# Designing a nanobody against a Dyella transcriptional regulator

The target is a transcriptional regulator from Dyella, and the sequence used here may represent just one domain of it. The binding site combines a short loop with neighboring helices and the edge of a strand.

Target sequence: MQRRAEDVVGMLKAVGNQNRLLLLCQMLDGKRSVNDLAETLGVAQSVVSQHLSLLRREGLVQGRREGQSIYYRISDERVHALMAALHEVLCKR

The binder is a 124-residue nanobody (VHH), numbered sequentially along its chain rather than by an antibody convention.

Starting nanobody: QVQLVESGGGLVQPGGSLRLSCAASGFTFRSYSMGWFRQDPGKEREFVAALIIIGDSTAYADSVKGRFTISRDNAKNTLYLQMNNPKPEDTAVYYCARVEYYDSSSGTVEGEYWGQGTQVTVSS

Here is the predicted structure of the unmutated complex.
Amino acid sequence: MQRRAEDVVGMLKAVGNQNRLLLLCQMLDGKRSVNDLAETLGVAQSVVSQHLSLLRREGLVQGRREGQSIYYRISDERVHALMAALHEVLCKR
Amino acid sequence: QVQLVESGGGLVQPGGSLRLSCAASGFTFRSYSMGWFRQDPGKEREFVAALIIIGDSTAYADSVKGRFTISRDNAKNTLYLQMNNPKPEDTAVYYCARVEYYDSSSGTVEGEYWGQGTQVTVSS
């Protein structure tokens, strides 16, 4: 119980930032390149990379180089389901 | 383990109709974008249709627009493809897949987790 709660709190702290929340939402339809995420959010690629690095350290996303781009995806099925539920609240009327 | 099992294929006459089903298990089905793909003999697998979570939208290959309709029943963890007015060129093995990549600007859709597929044959 305590260990599980500590893991959940860590995940919530990682998600509890506007940019990180929006990045996770953008990956609901699959992997996205750093360039695409930066263009979608309207922020510098360095800002996106910093947030993705934090999410990766928390085990929420994985990155992989594919050709000349680095693609990120949500790496935990339960986190994906949570973000889909939040997307209903955040990105829909 | 993610599992996708296609069914409902068979022989259909041009101008008829057929509905394909895809039973999903091992993941939270309602949370994922899903799609249908098909493979002609001797060719690479091609995109047919997708339900996209962001924007709550659908995407179709140009060759099937207006004839095929993708839908889902989240309560039954099932994806559907309604094939109306099929043509001989629609003959293929049909696969459902979870969407792994979607680019709205190019219309490119890539899938993951492939099963055995279901054969659709449109007679001439």

All structures and binding outcomes here are computed predictions, not measurements.

In the starting complex, the nanobody's CDR1 lies against the target helix carrying E77, H80 and A81. CDR2 meets the target's Q26, L28, D29 and K92, while CDR3 reaches its K31, Y71, R73 and E77. Each trial makes changes to the incumbent, the best design so far, and is compared with it.

## Trial 1: Y32F/G55H

Y32F/G55H underperforms the starting design in silico. In CDR1, Y32 rests against target H80 and hydrogen-bonds to target E77. Phenylalanine keeps the ring contact but lacks the hydroxyl for that bond. In CDR2, histidine at 55 only grazes target H87, as glycine did, while nearby I53 loses target L28 and D56 loses its packing against target K92. Either the missing hydroxyl or a disturbed CDR2 could be responsible. The starting design remains the incumbent.

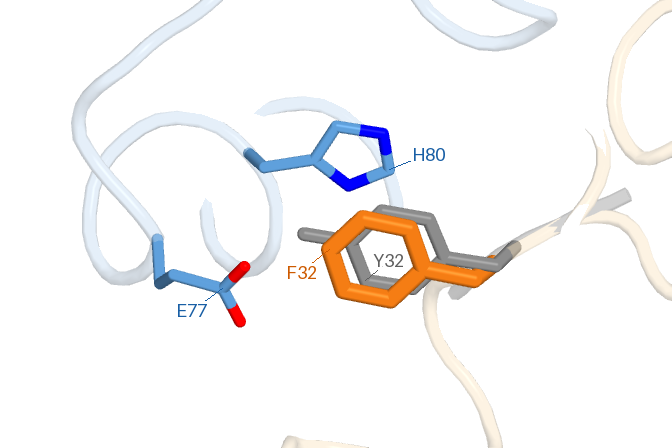
Y32F beside target E77 and H80, with the old side chain in gray, the new one in orange and target residues in blue. Dashes in these pictures mark polar contacts in a single prediction; a bond that most other predictions lack is treated as absent in the text.

## Trial 2: E100V/Y101S

This CDR3 pair is predicted to destabilize the complex severely. In the incumbent, E100 forms a backbone-to-backbone hydrogen bond with target K31 and salt bridges with target K31 and R73. Y101 lies against target K31 and Y71. The changes remove a charge and an aromatic surface together, and the variant cannot be placed reliably on the target, so their separate costs are unknown. Both are discarded.

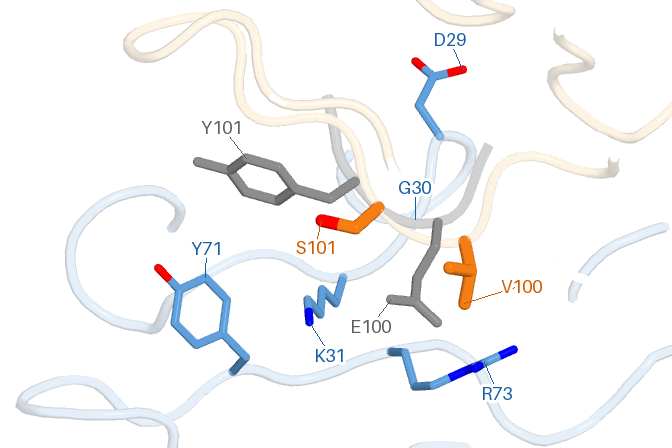
E100V/Y101S near target K31, Y71 and R73.

## Trial 3: Y32W/D56T

Y32W/D56T underperforms by a wide margin in silico. Tryptophan keeps tyrosine's contacts and adds a hydrogen bond to target H80. However, neutral threonine gives up the salt bridge from CDR2's D56 to target K92. The binder also loses S31's backbone bond to target H80 and the packing of I52 and I53 against target D29 and L28. One new bond apparently cannot offset these scattered losses, and neither change is kept.

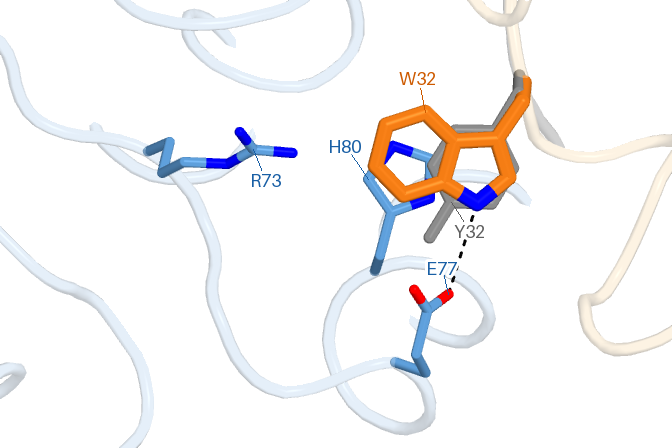
Y32W with target R73, E77 and H80.

## Trial 4: S31H/G55L

The combination S31H/G55L is predicted to destabilize the complex greatly. S31 in CDR1 sits against target A81, with its backbone hydrogen-bonded to target H80, and G55 lies at the edge of target H87. Both changes put bulk where there was little. Crowding is plausible, but the variant has no dependable binding geometry in which to check it. The incumbent stands.

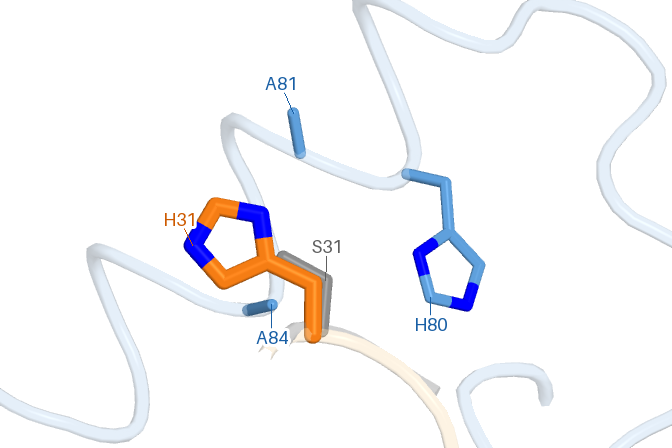
S31H beside target H80, A81 and A84.

## Trial 5: Y32L/Y101L

With Y32L/Y101L, the binder underperforms drastically in silico. The two tyrosines serve separate patches, one at target E77 and H80 and the other at target K31 and Y71. Leucine is hydrophobic but offers neither a flat ring nor a hydroxyl, so both patches may suffer at once. No trustworthy pose emerges, and the tyrosines stay.

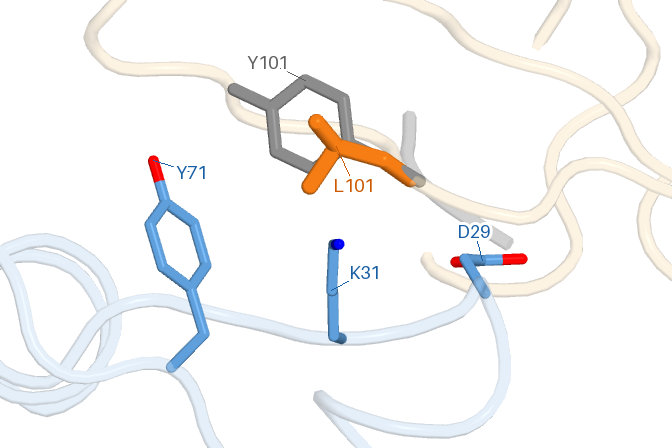
Y101L near target D29, K31 and Y71.

## Trial 6: Y32H/S33D

A large destabilization of the complex is predicted for Y32H/S33D. In the incumbent, CDR1's S33 hydrogen-bonds to target D29. Aspartate would put a negative charge beside that carboxylate, and the shorter histidine at 32 may not reach target E77. These remain inferences, because the variant's position on the target is uncertain. The pair is dropped.

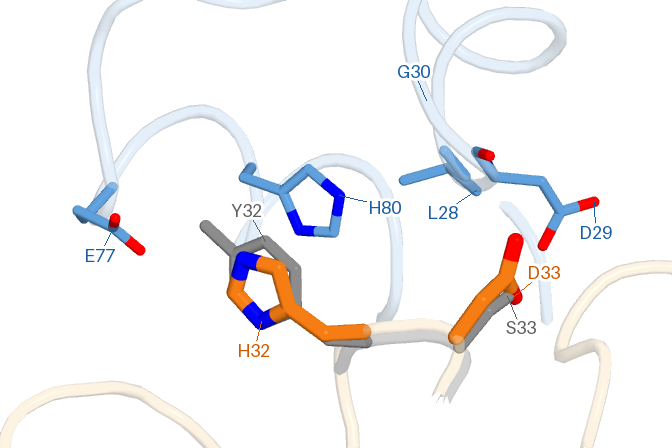
Y32H/S33D laid onto the earlier design's pose, near target D29, E77 and H80.

## Trial 7: F27I/G55L

F27I/G55L underperforms in silico. F27 in CDR1 only brushes target E77, and isoleucine makes no persistent contact. Leucine at 55 trades a marginal contact with target H87 for an equally marginal one with target D29. Such small differences do not explain the result, though the changes might alter the shapes of the loops. Neither is adopted.

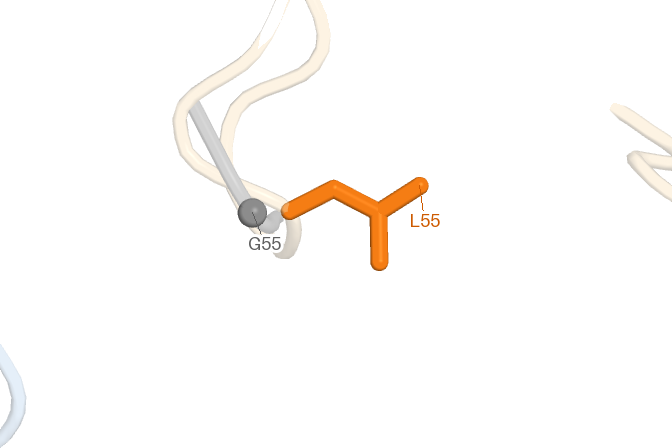
G55L, with no target residue close enough to be drawn.

## Trial 8: F27R/T28W/Y32Q

This CDR1 triple performs about as well as the incumbent in silico. Where T28 touched only target A81, tryptophan spreads across target E77, R78 and A81. Glutamine at 32 keeps the hydrogen bond to target E77 but gives up the packing against H80, and arginine at 27 finds no lasting partner. Elsewhere, S33 gains a bond to the backbone of target L28, while Y101 leaves target Y71. Gains and losses seem to cancel, and the starting design is retained.

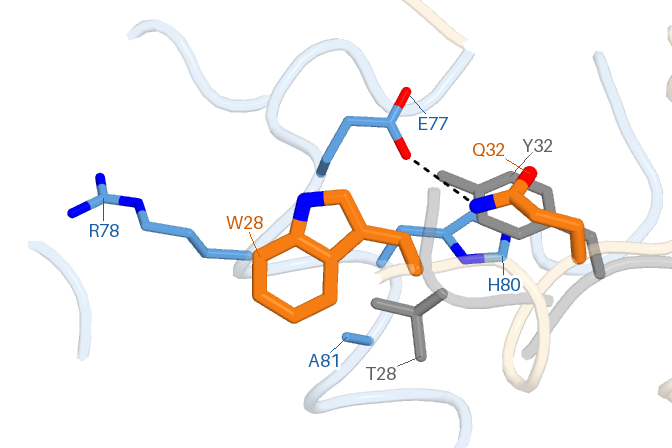
T28W and Y32Q along target E77, R78, H80 and A81.

## Trial 9: I52M/I54L/R98I

Together, I52M/I54L/R98I are predicted to stabilize the complex. In CDR2, methionine at 52 still lies against target D29. Leucine at 54 keeps the backbone bond to D29 and the packing against target Q26, though it covers fewer residues than isoleucine did. In CDR3, R98I removes both a salt bridge with target E77 and a like-charge approach to target R73. Meanwhile, target E77 gains a backbone bond with the binder's T28 and loses its bond with Y32.

Relief of repulsion may help, as may side chains without β-branching in CDR2, but the trial cannot separate these effects. All three changes enter the new incumbent.

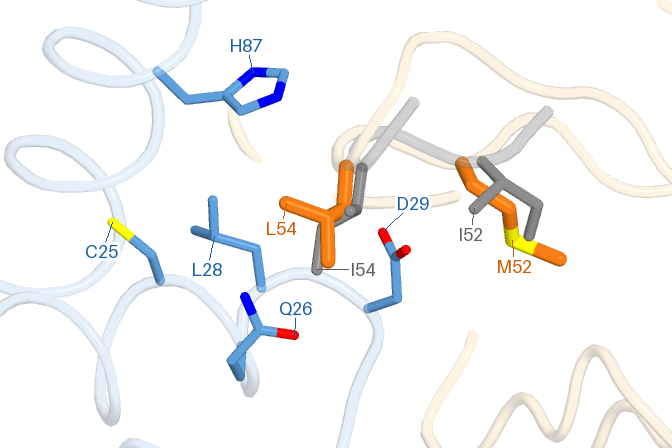
I54L and I52M near target C25, Q26, L28, D29 and H87.

## Trial 10: S31N/Y102N

Against the new incumbent, S31N/Y102N underperforms heavily in silico. Asparagine places a larger polar group at 31, beside the methyl of target A81. At 102 in CDR3, it replaces a ring that only skims target D29 but might support the loop. The variant yields no reliable pose to show which matters more, and both changes are set aside.

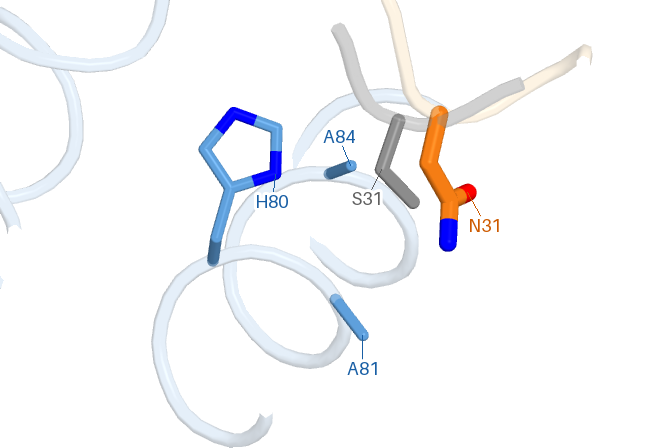
S31N beside target H80, A81 and A84.

## Trial 11: I53T/E100D/Y102S

These three changes are predicted to destabilize the complex sharply. I53 leans on target L28 and bonds through its backbone to target D29, and threonine offers less hydrophobic surface there. Aspartate at 100 keeps the charge that pairs with target R73 but shortens its reach, while Y102 again loses its ring. With the binding geometry unresolved, no single change can be blamed. The incumbent is unchanged.

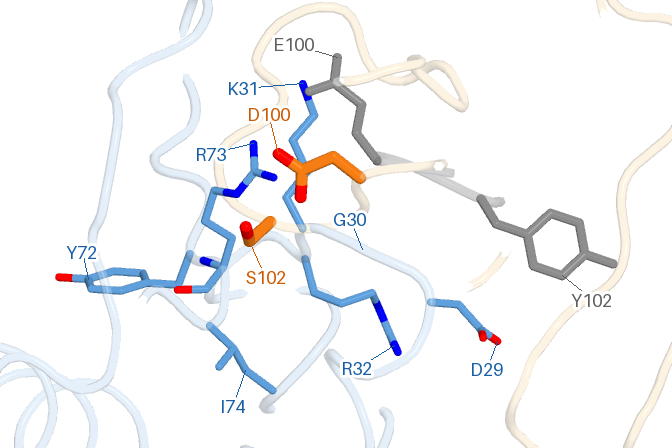
E100D and Y102S laid onto the earlier design's pose, near target D29, K31 and R73.

## Trial 12: F27Y/T28G/R30Y

In silico, F27Y/T28G/R30Y underperforms the incumbent. Tyrosine at 27 gains packing against target E77, R78 and A81. Glycine at 28, however, loses threonine's hydrogen bonds to target E77, and R30Y removes a salt bridge that the incumbent makes with target E88. The added surface seems not to repay the lost polar contacts on this acidic helix, so none of these CDR1 changes is kept.

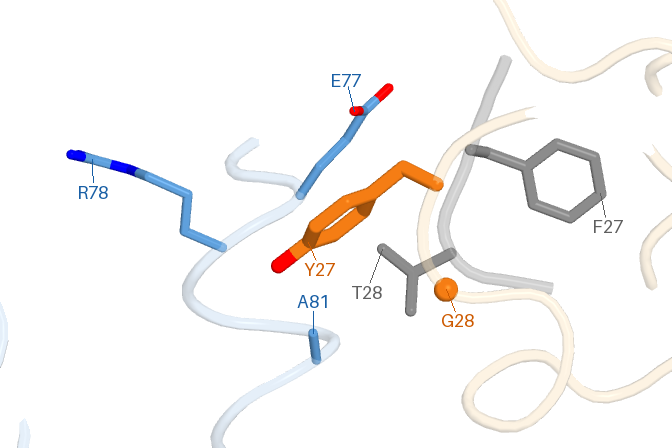
F27Y and T28G with target E77, R78 and A81.

## Trial 13: S31F/M52F/S57G

S31F/M52F/S57G is predicted to destabilize the complex. Phenylalanine at 31 keeps the backbone bond to target H80 and extends across target A81, A84 and A85. Phenylalanine at 52 still meets target D29, and position 57 stays out of contact. Yet T28 loses its backbone bond to target E77, and S33 and I53 lose their packing against target D29 and L28. The rings may fit only by displacing their neighbors. The incumbent holds.

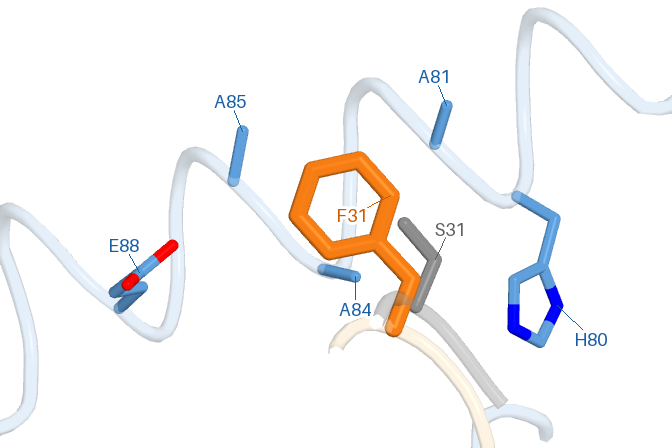
S31F with target H80, A81, A84, A85 and E88.

## Trial 14: T28P/Y32K/L54I

The T28P/Y32K/L54I variant underperforms in silico. Lysine at 32 forms a salt bridge with target E77 and still rests on H80, and isoleucine at 54 regains target L28 and D29. Proline at 28 touches target A81 but, having neither a backbone NH nor a hydroxyl, loses threonine's bonds to E77. That loss may contribute, or leucine may suit position 54 better despite touching less. All three changes are discarded.

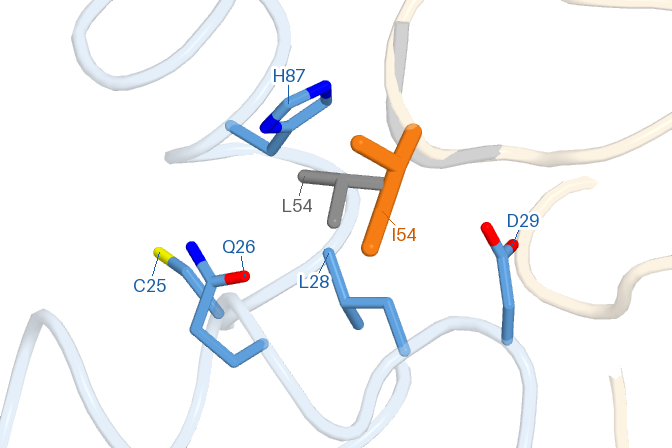
L54I near target C25, Q26, L28, D29 and H87.

## Trial 15: S31A/I98R

S31A/I98R outperforms the incumbent in silico. Alanine preserves the backbone bond to target H80, which needs no serine hydroxyl, and its methyl plausibly suits target A81. Arginine returns to 98 and restores the salt bridge with target E77, while T28 loses its backbone bond to that residue. This reversal suggests that the gain in trial 9 came from the CDR2 changes, although S31A prevents a clean test. Both changes are carried forward.

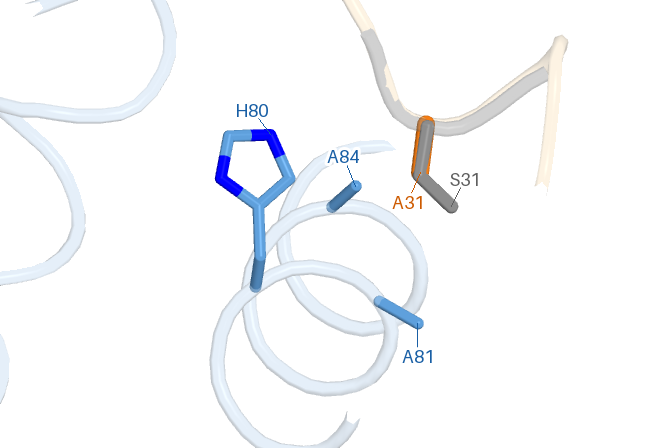
S31A beside target H80, A81 and A84.

## Trial 16: G55A/E100S

G55A/E100S is predicted to stabilize the complex further. With alanine at 55, the backbone hydrogen-bonds to target D29. Serine at 100 keeps the backbone bond to target K31 but gives up the salt bridge with target R73, as does the binder's E112. I53 gains a backbone bond to target H87 and Y102 settles against target D29, while I53 and L54 lose packing against target L28 and D29, respectively.

The new backbone bonds may outweigh the lost ion pairs, which often contribute little when exposed to solvent. Both changes are kept, with the credit undivided.

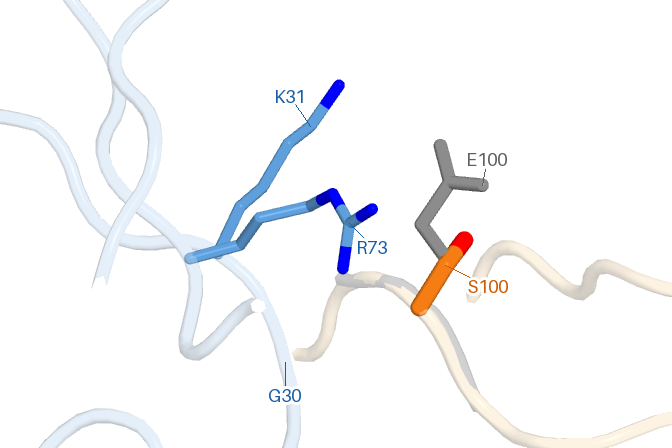
E100S near target G30, K31 and R73.

## The resulting design

The best design overall is the incumbent from trial 16, which differs from the start by S31A/I52M/I54L/G55A/E100S. It far outperforms the starting nanobody in silico, and its interface is predicted with confidence.

Final nanobody: QVQLVESGGGLVQPGGSLRLSCAASGFTFRAYSMGWFRQDPGKEREFVAALMILADSTAYADSVKGRFTISRDNAKNTLYLQMNNPKPEDTAVYYCARVSYYDSSSGTVEGEYWGQGTQVTVSS

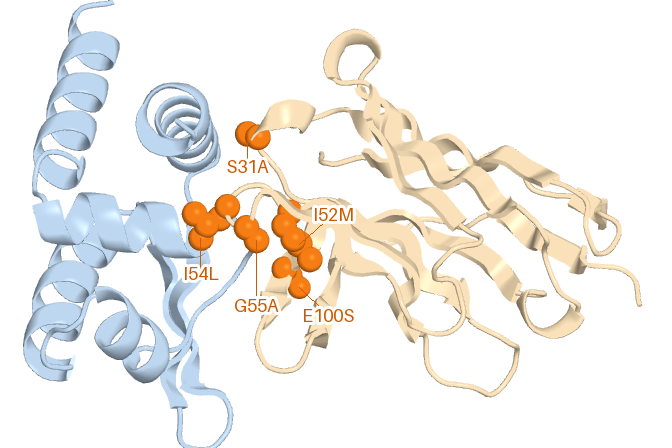
The whole final complex, with the target in pale blue, the binder in pale orange and side chains that differ from the start as orange spheres.

## What this target wants from a binder

The predictions favor a binder that surrounds target D29. The backbones of I53, L54 and A55 hydrogen-bond to it, as does S33, while Y102 lies against it. They favor hydrophobic side chains at 52 to 54, with leucine at 54 against target C25 and Q26, and a small residue at 55. Next door, target K31 takes a backbone bond from S100, packing from Y101 and a salt bridge from E110. Position 100 need not be acidic.

Along the helix, the predictions favor a small side chain at 31 against target A81 and tyrosine at 32 between target E77 and H80. Complementary charges complete the interface, with R98 meeting target E77, R30 meeting target E88 and D56 meeting target K92.

The patterns to avoid are larger residues at 31 or 55, an acid at 33, and loss of the ring at 101 or 102. Each appeared only alongside other changes, so these are tendencies rather than isolated effects. Extra contacts at one position are also a poor guide, since several variants gain them and still underperform in silico.